# Mutating a minibinder against an Amycolatopsis acyl carrier protein

The target, an acyl carrier protein from Amycolatopsis (possibly one domain of it): MNTELPKLATVLSTWSDVEPEEIKEDDTLDDLDVDSISRLELTLALRKTFNVEIDEEEIFRAKTVADLLCMIETGKQGAASRE

The starting minibinder, 94 residues long: GYFRSVEKLEDNFLVTLIIEEEEDGKHFLFKIVINDLNNKGKEIFFEEMRYSKSRRKIIKDMDTLQERGIAFAKRLIKLYKNGKDLSVFAKYFQ

Predicted complex (target, then binder):
């Protein structure tokens, strides 16, 4: 799970002024300036970057970077199981 | 200028964007409303936000915010047509 943080942080840097190296799991998306417009854009970026299925509603309910990491991991496990 | 109001008709939905640059020159106030004209003008989405120009790499002016807001609205309309309740996509939903 932590191995995906650098890649996720790079994606989040599109919207946040926080440097990718400084983005932590317990940071809230609101503090990173990931608002409603950005969350929808983020949904598309995560699907493309991580090749996972993520529902738009899930992104809007996420509070922290850790929540996003969990959604990414869940999407990978679901895909692997269905093979 | 200082204040911008945009109305765009998108497939029988009315998208209204109101963008105000604050007097400090460093923030935008942004309001977006979507009304379903096929359902008596029902408000299917509403959100107000405050954007800092200095905190966002891609929000530099009203034109950029308008473009992103219209793209956001178009995506929400597509979701709504597919049966989604848009309240979950607002920062402050009831």
């Amino acid at each position: 799970m932590n191995t995906e943080l650098p890649k996720l942080a790079t994606v989040l840097s599109t919207w946040s002024d926080v440097e990718p190296e400084e983005i932590k799991e317990d940071d809230t998306l609101d503090d990173l300036d990931v608002d409603s417009i950005s969350r929808l854009e983020l949904t598309l970026a995560l699907r493309k970057t991580f090749n996972v299925e993520i529902d738009e509603e899930e992104i809007f309910r996420a509070k922290t970077v850790a929540d996003l990491l969990c959604m990414i991991e869940t999407g990978k496990q679901g895909a692997a199981s269905r093979e | 200028g200082y204040f911008r109001s945009v109305e765009k008709l998108e497939d029988n939905f009315l998208v209204t964007l109101i963008i105000e640059e604050e007097e400090d020159g460093k923030h935008f106030l942004f309001k977006i409303v979507i009304n379903d004209l096929n359902n008596k003008g029902k408000e299917i989405f509403f959100e107000e936000m405050r954007y800092s120009k200095s905190r966002r790499k891609i929000i530099k002016d009203m034109d950029t915010l308008q473009e992103r807001g219209i793209a956001f609205a178009k995506r929400l309309i597509k979701l709504y047509k597919n049966g989604k309740d848009l309240s979950v996509f607002a920062k402050y939903f009831q």

The site on the target was largely helical and rich in acid. D17, D33 and D35 lay in loops, while helices supplied S36, the hydrophobic I37 and L40, and a patch comprising E56, E57 and F60. Every structure and outcome described here was computed, not measured. Each step mutated the current lead, initially the starting binder, and was judged against it.

## Step 1: R55N and A90S

In the binder's loops, R55 formed a salt bridge with target D33, and A90 grazed target S36. Computed binding went down sharply. N55 only brushed target D17 and D33, S90 found no stable partner, and binder R75 lost its bridge to target E56. Removing a positive charge beside an aspartate was a plausible cause, although the two mutations were not separated.

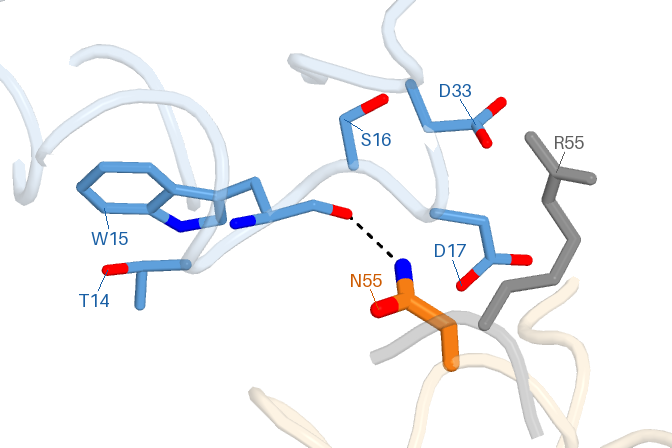
R55N near target D17 and D33, with the old side chain gray, the new one orange and target residues blue. Here and below, any dashes link polar atoms that lie close in one sampled model; the discussion ignores those that don't recur across predictions.

## Step 2: L79H and K91E

Binder L79, in helix 2, lightly touched target E56, as loop residue K91 did target S36. The variant was a much poorer predicted binder. It could not be placed reliably on the target, and such faint original contacts did little to explain why.

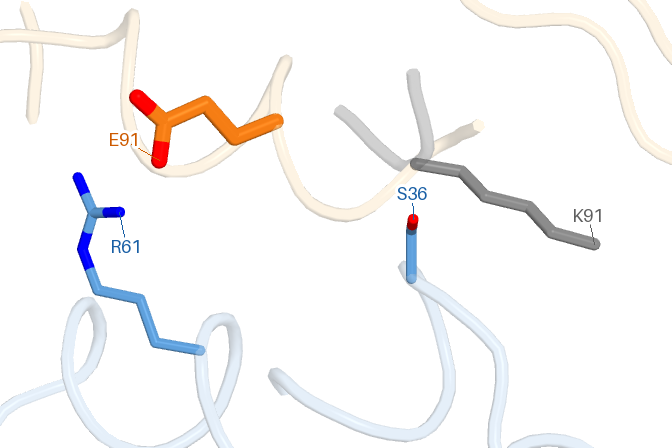
K91E with target S36 and R61.

## Step 3: E47R and K91N

On binder strand 4, E47 hydrogen-bonded to target S36, the serine that K91 skimmed. The pair came out far behind in the prediction. Neither replacement held a contact, and the binder shifted, losing Y51's hydrogen bond to target D35. Arginine cannot accept a hydrogen bond as glutamate does, which may have contributed.

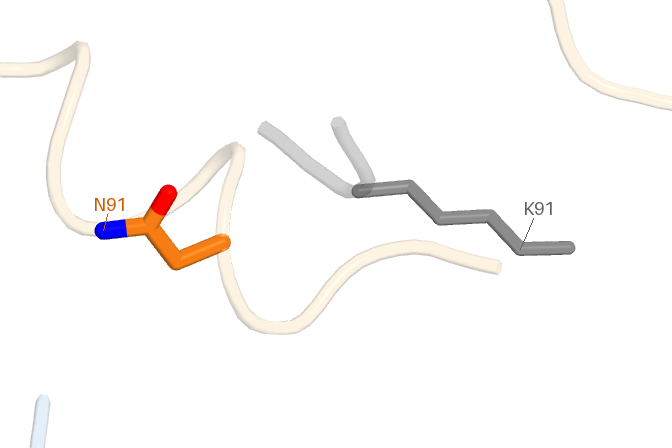
Close-up of K91N on the binder.

## Step 4: R55G, F72L and A90E

Here the mutations replaced R55, paired with target D33; helix 2's F72, which lay against target S36, I37 and L40; and the peripheral A90. They were computed to be strongly unfavorable. No dependable binding mode emerged, perhaps because a salt bridge and a broad aromatic surface went together.

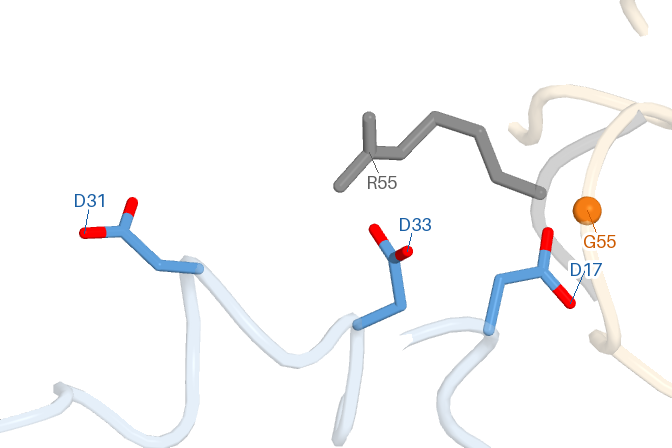
R55G beside target D17, D31 and D33.

## Step 5: M49L, Q66F and G69A

M49, on binder strand 4, rested against target I37. In helix 2, G69 just reached that isoleucine, and Q66 had no lasting target contact. This variant was a better predicted binder and became the current lead. L49 kept I37 and added packing against target D35, while F66 and A69 made no new contacts. The branched leucine may have fitted more snugly, or alanine may have steadied the helix; no mutation could be credited alone.

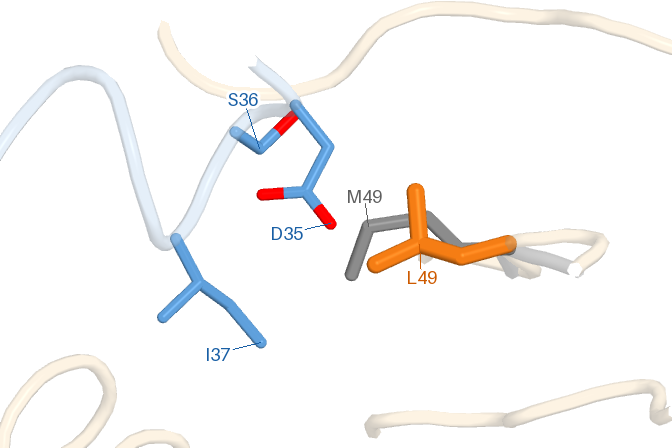
M49L alongside target D35, S36 and I37.

## Step 6: L49M, A69L and F72I

All three binder residues faced target I37: L49 and F72 closely, A69 marginally. Computed binding fell steeply, and the model offered no trustworthy arrangement of the complex. Methionine had been tolerated at 49 in the starting binder, so crowding at 69 or the missing ring at 72 seemed likelier causes.

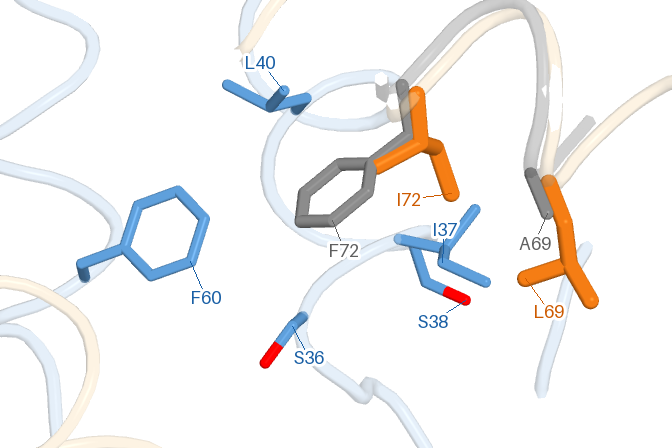
F72I and A69L around target S36, I37 and L40.

## Step 7: L49D and K57E

Binder L49 covered target D35 and I37. K57, in helix 1, lay against target W15 and S16 and hydrogen-bonded to the backbone of S13 and S16. The prediction put this pair far behind. D49 sat near the like charge of target D35, and the new glutamate made no stable contact. Repulsion was a likely factor, and a carboxylate cannot replace lysine as a donor to backbone carbonyls.

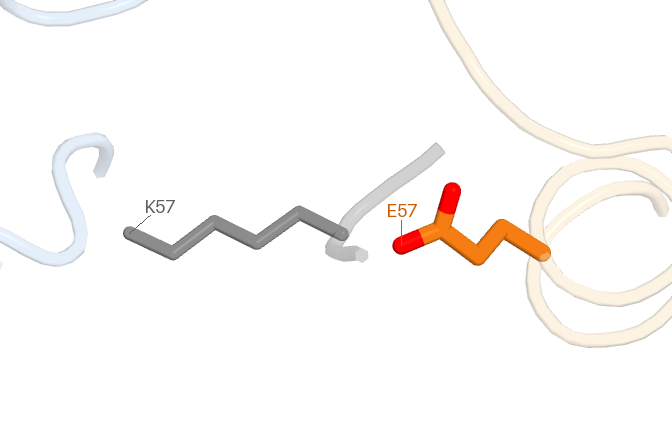
Close-up of K57E on the binder.

## Step 8: R55Y and K84N

Two binder loop residues were mutated, each from a salt bridge: R55 with target D33, and K84 with target E57. The result was a poorer predicted binder. Y55 still leaned on D33 and gained a hydrogen bond to the backbone of target W15, but N84 lost touch. The new bond apparently did not make up for two lost charge pairs.

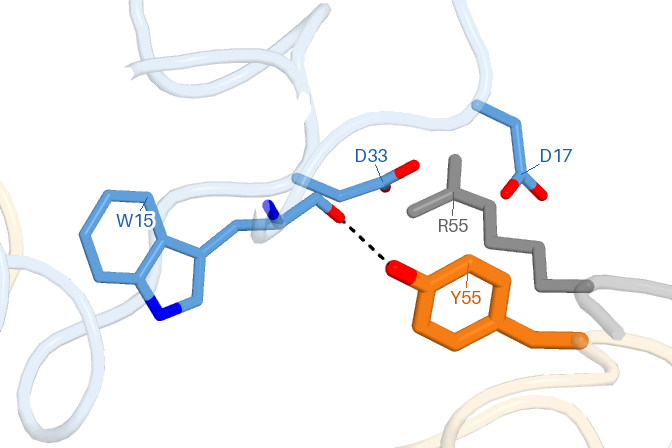
R55Y among target W15, D17 and D33.

## Step 9: E47Y, K84N and V88I

Binder E47 bonded to target S36, while K84 and loop residue V88 met target E57 through charge and packing, respectively. The combination was computed to be highly unfavorable, leaving the binder's position uncertain. K84N had accompanied a smaller drop in step 8, so E47Y or V88I may have added to the cost.

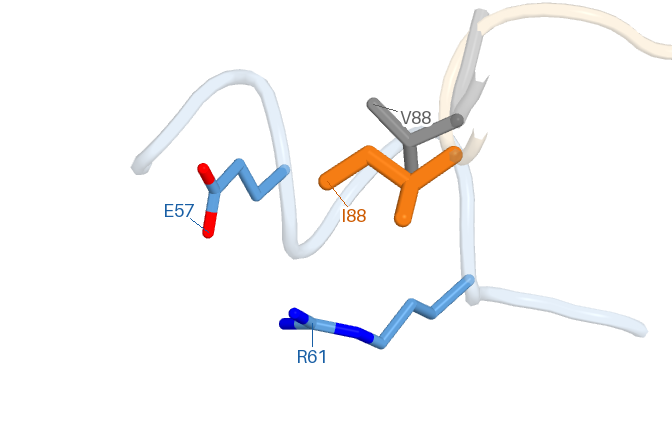
V88I next to target E57 and R61.

## Step 10: F72L and R75A

From binder helix 2, F72 and R75 both pressed on target L40, and R75 also paired with target E56. Computed binding went down a long way, with no convincing complex. Shortening both side chains probably uncovered the hydrophobic patch, besides removing the salt bridge.

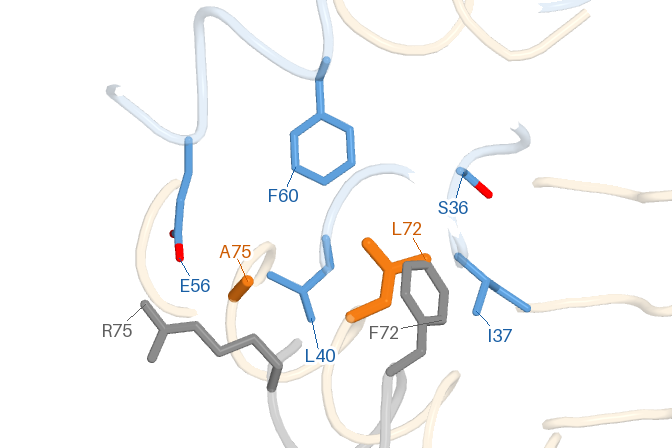
F72L and R75A facing target I37, L40 and E56.

## Step 11: Y51F, R55E and K57L

Y51, on binder strand 4, hydrogen-bonded to target D35; R55 held target D33; and K57 engaged the target backbone at S13 and S16. The variant came out well behind in the prediction and had no reliable placement. All three side chains had lost their hydrogen-bond donors, and the acid at 55 would be expected to repel D33.

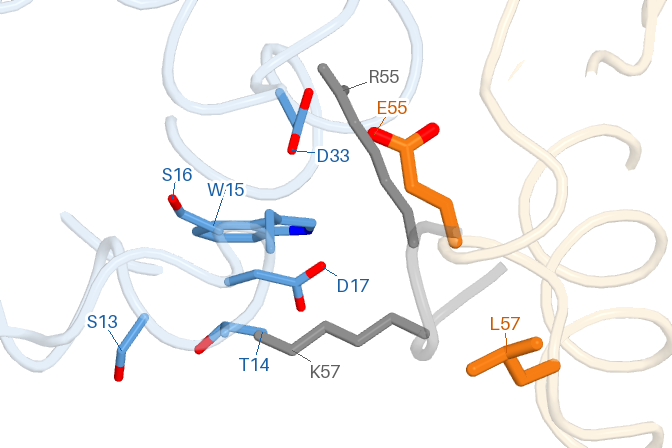
K57L and R55E near target S13, S16 and D33.

## Step 12: Y51L and F93E

Binder Y51 offered its hydroxyl to target D35, whereas F93, in the terminal loop, scarcely met target D30. This was a far poorer predicted binder. Neither new residue kept a contact, and binder K57 lost its bonds to the target's S13 and S16 backbone. The tyrosine may have helped hold that edge of the interface in register.

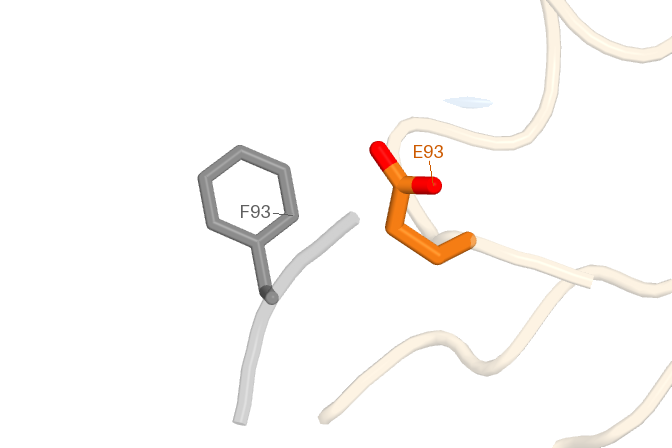
Close-up of F93E on the binder.

## Step 13: R68Y, F72V and K84H

R68, in binder helix 2, touched target I37, hydrogen-bonded to S38 and paired with E41. Binder F72 covered the neighboring hydrophobic patch, and K84 bridged to target E57. Computed binding dropped heavily. The binder moved: Y68 lay on target L40, E41 and L44, V72 kept its partners and reached F60, and H84 grazed R61. Binder I32 and L49, however, left target I37, suggesting that the new contacts came at the expense of central packing.

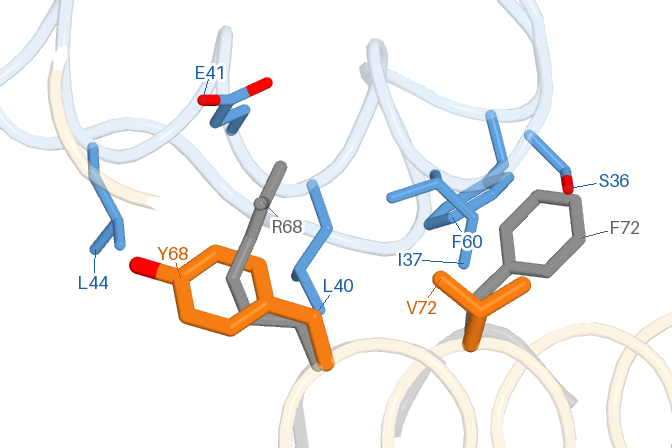
R68Y and F72V with target I37, L40, E41 and L44.

## Step 14: I32V and F89P

On binder strand 3, I32 contacted target I37, and loop residue F89 lay across target E56, E57 and F60. The mutations were computed to be very unfavorable, and no credible docking remained. Both reduced the available packing surface, and proline may also have distorted the loop.

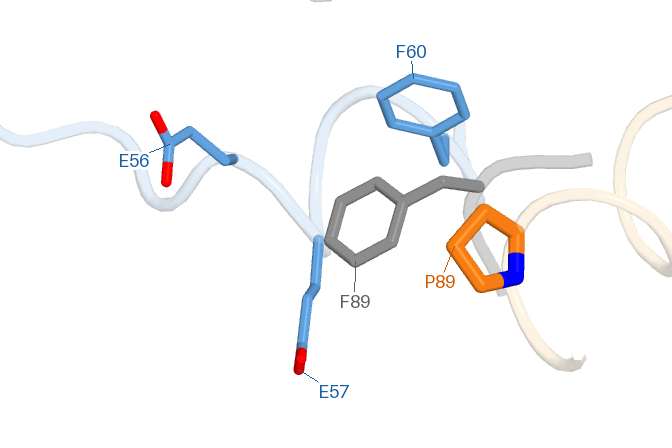
F89P opposite target E56, E57 and F60.

## Step 15: F89Y and K91Q

In the same binder loop, F89 covered target E56, E57 and F60, and K91 made glancing contact with target S36. Computed binding went up sharply, making this the current lead. Y89 preserved the ring's packing and added a hydrogen bond to E56. Q91 settled against target D35 and S36 and bonded to the S36 backbone. Either or both could have driven the gain. Glutamine may have combined the reach that asparagine lacked with a donor that glutamate lacked.

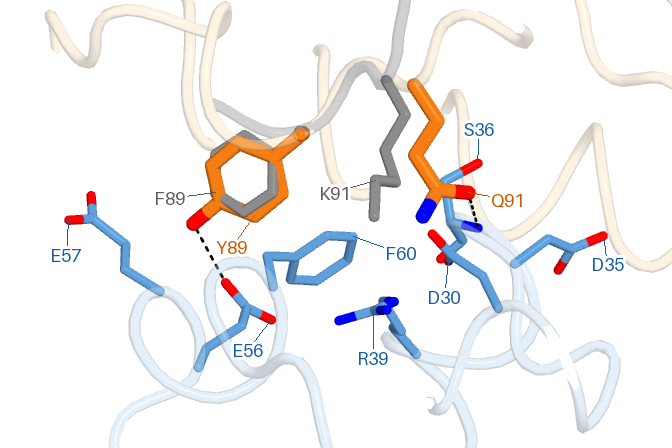
F89Y and K91Q with target D35, S36, E56, E57 and F60.

## Step 16: F30L, E47K and K57Q

Binder F30, on strand 3, sat against target I37, E47 bonded to target S36, and K57 gripped the target's S13 to D17 stretch. The trio finished far behind in the prediction. L30 and K47 retained only faint contact, Q57 had none that persisted, and the binder shifted, breaking R55's bridge to target D33. Weakening three attachment points at once probably allowed the movement.

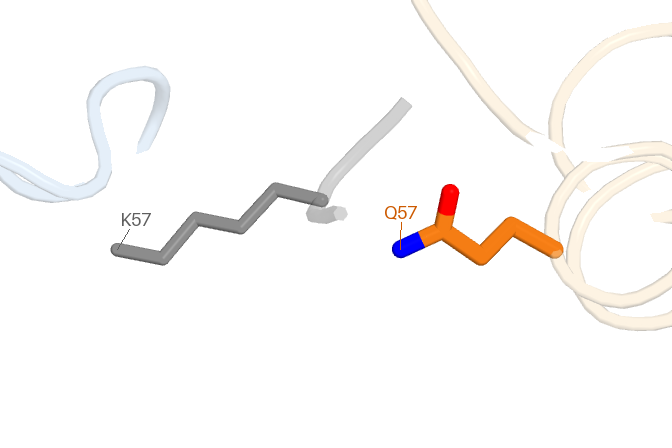
Close-up of K57Q on the binder.

## The resulting design

The best design came from step 15 and carried M49L, Q66F, G69A, F89Y and K91Q. It was a far better predicted binder than the start, with a confidently modelled interface.

Its sequence: GYFRSVEKLEDNFLVTLIIEEEEDGKHFLFKIVINDLNNKGKEIFFEELRYSKSRRKIIKDMDTLFERAIAFAKRLIKLYKNGKDLSVYAQYFQ

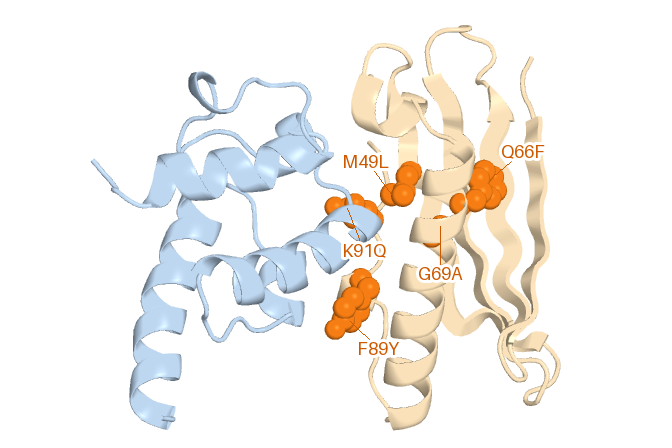
The final complex, with the target pale blue, the binder pale orange and side chains that differ from the start as orange spheres.

## What this target wants

The predictions favored a hydrophobic center, with binder F30, I32, L49 and F72 gathered around target I37, and F72 extending to L40 and F60. Around it they favored positive side chains facing the target's acids: R55 at D33, R68 at E41 and R75 at E56, with K84 possibly helping at E57. Hydrogen bonds completed the interface, from binder E47 and Q91 to target S36, Y51 to D35, K57 to the S13 and S16 backbone, and Y89 to E56.

The predictions disfavored variants that shrank F72, removed the ring at 89, replaced E47 or Y51, stripped the basic residues, or put acids at binder positions 49, 55 or 57. Because mutations always came in groups, these preferences remained inferences. The largest predicted gain came from preserving existing packing while adding hydrogen bonds beside it.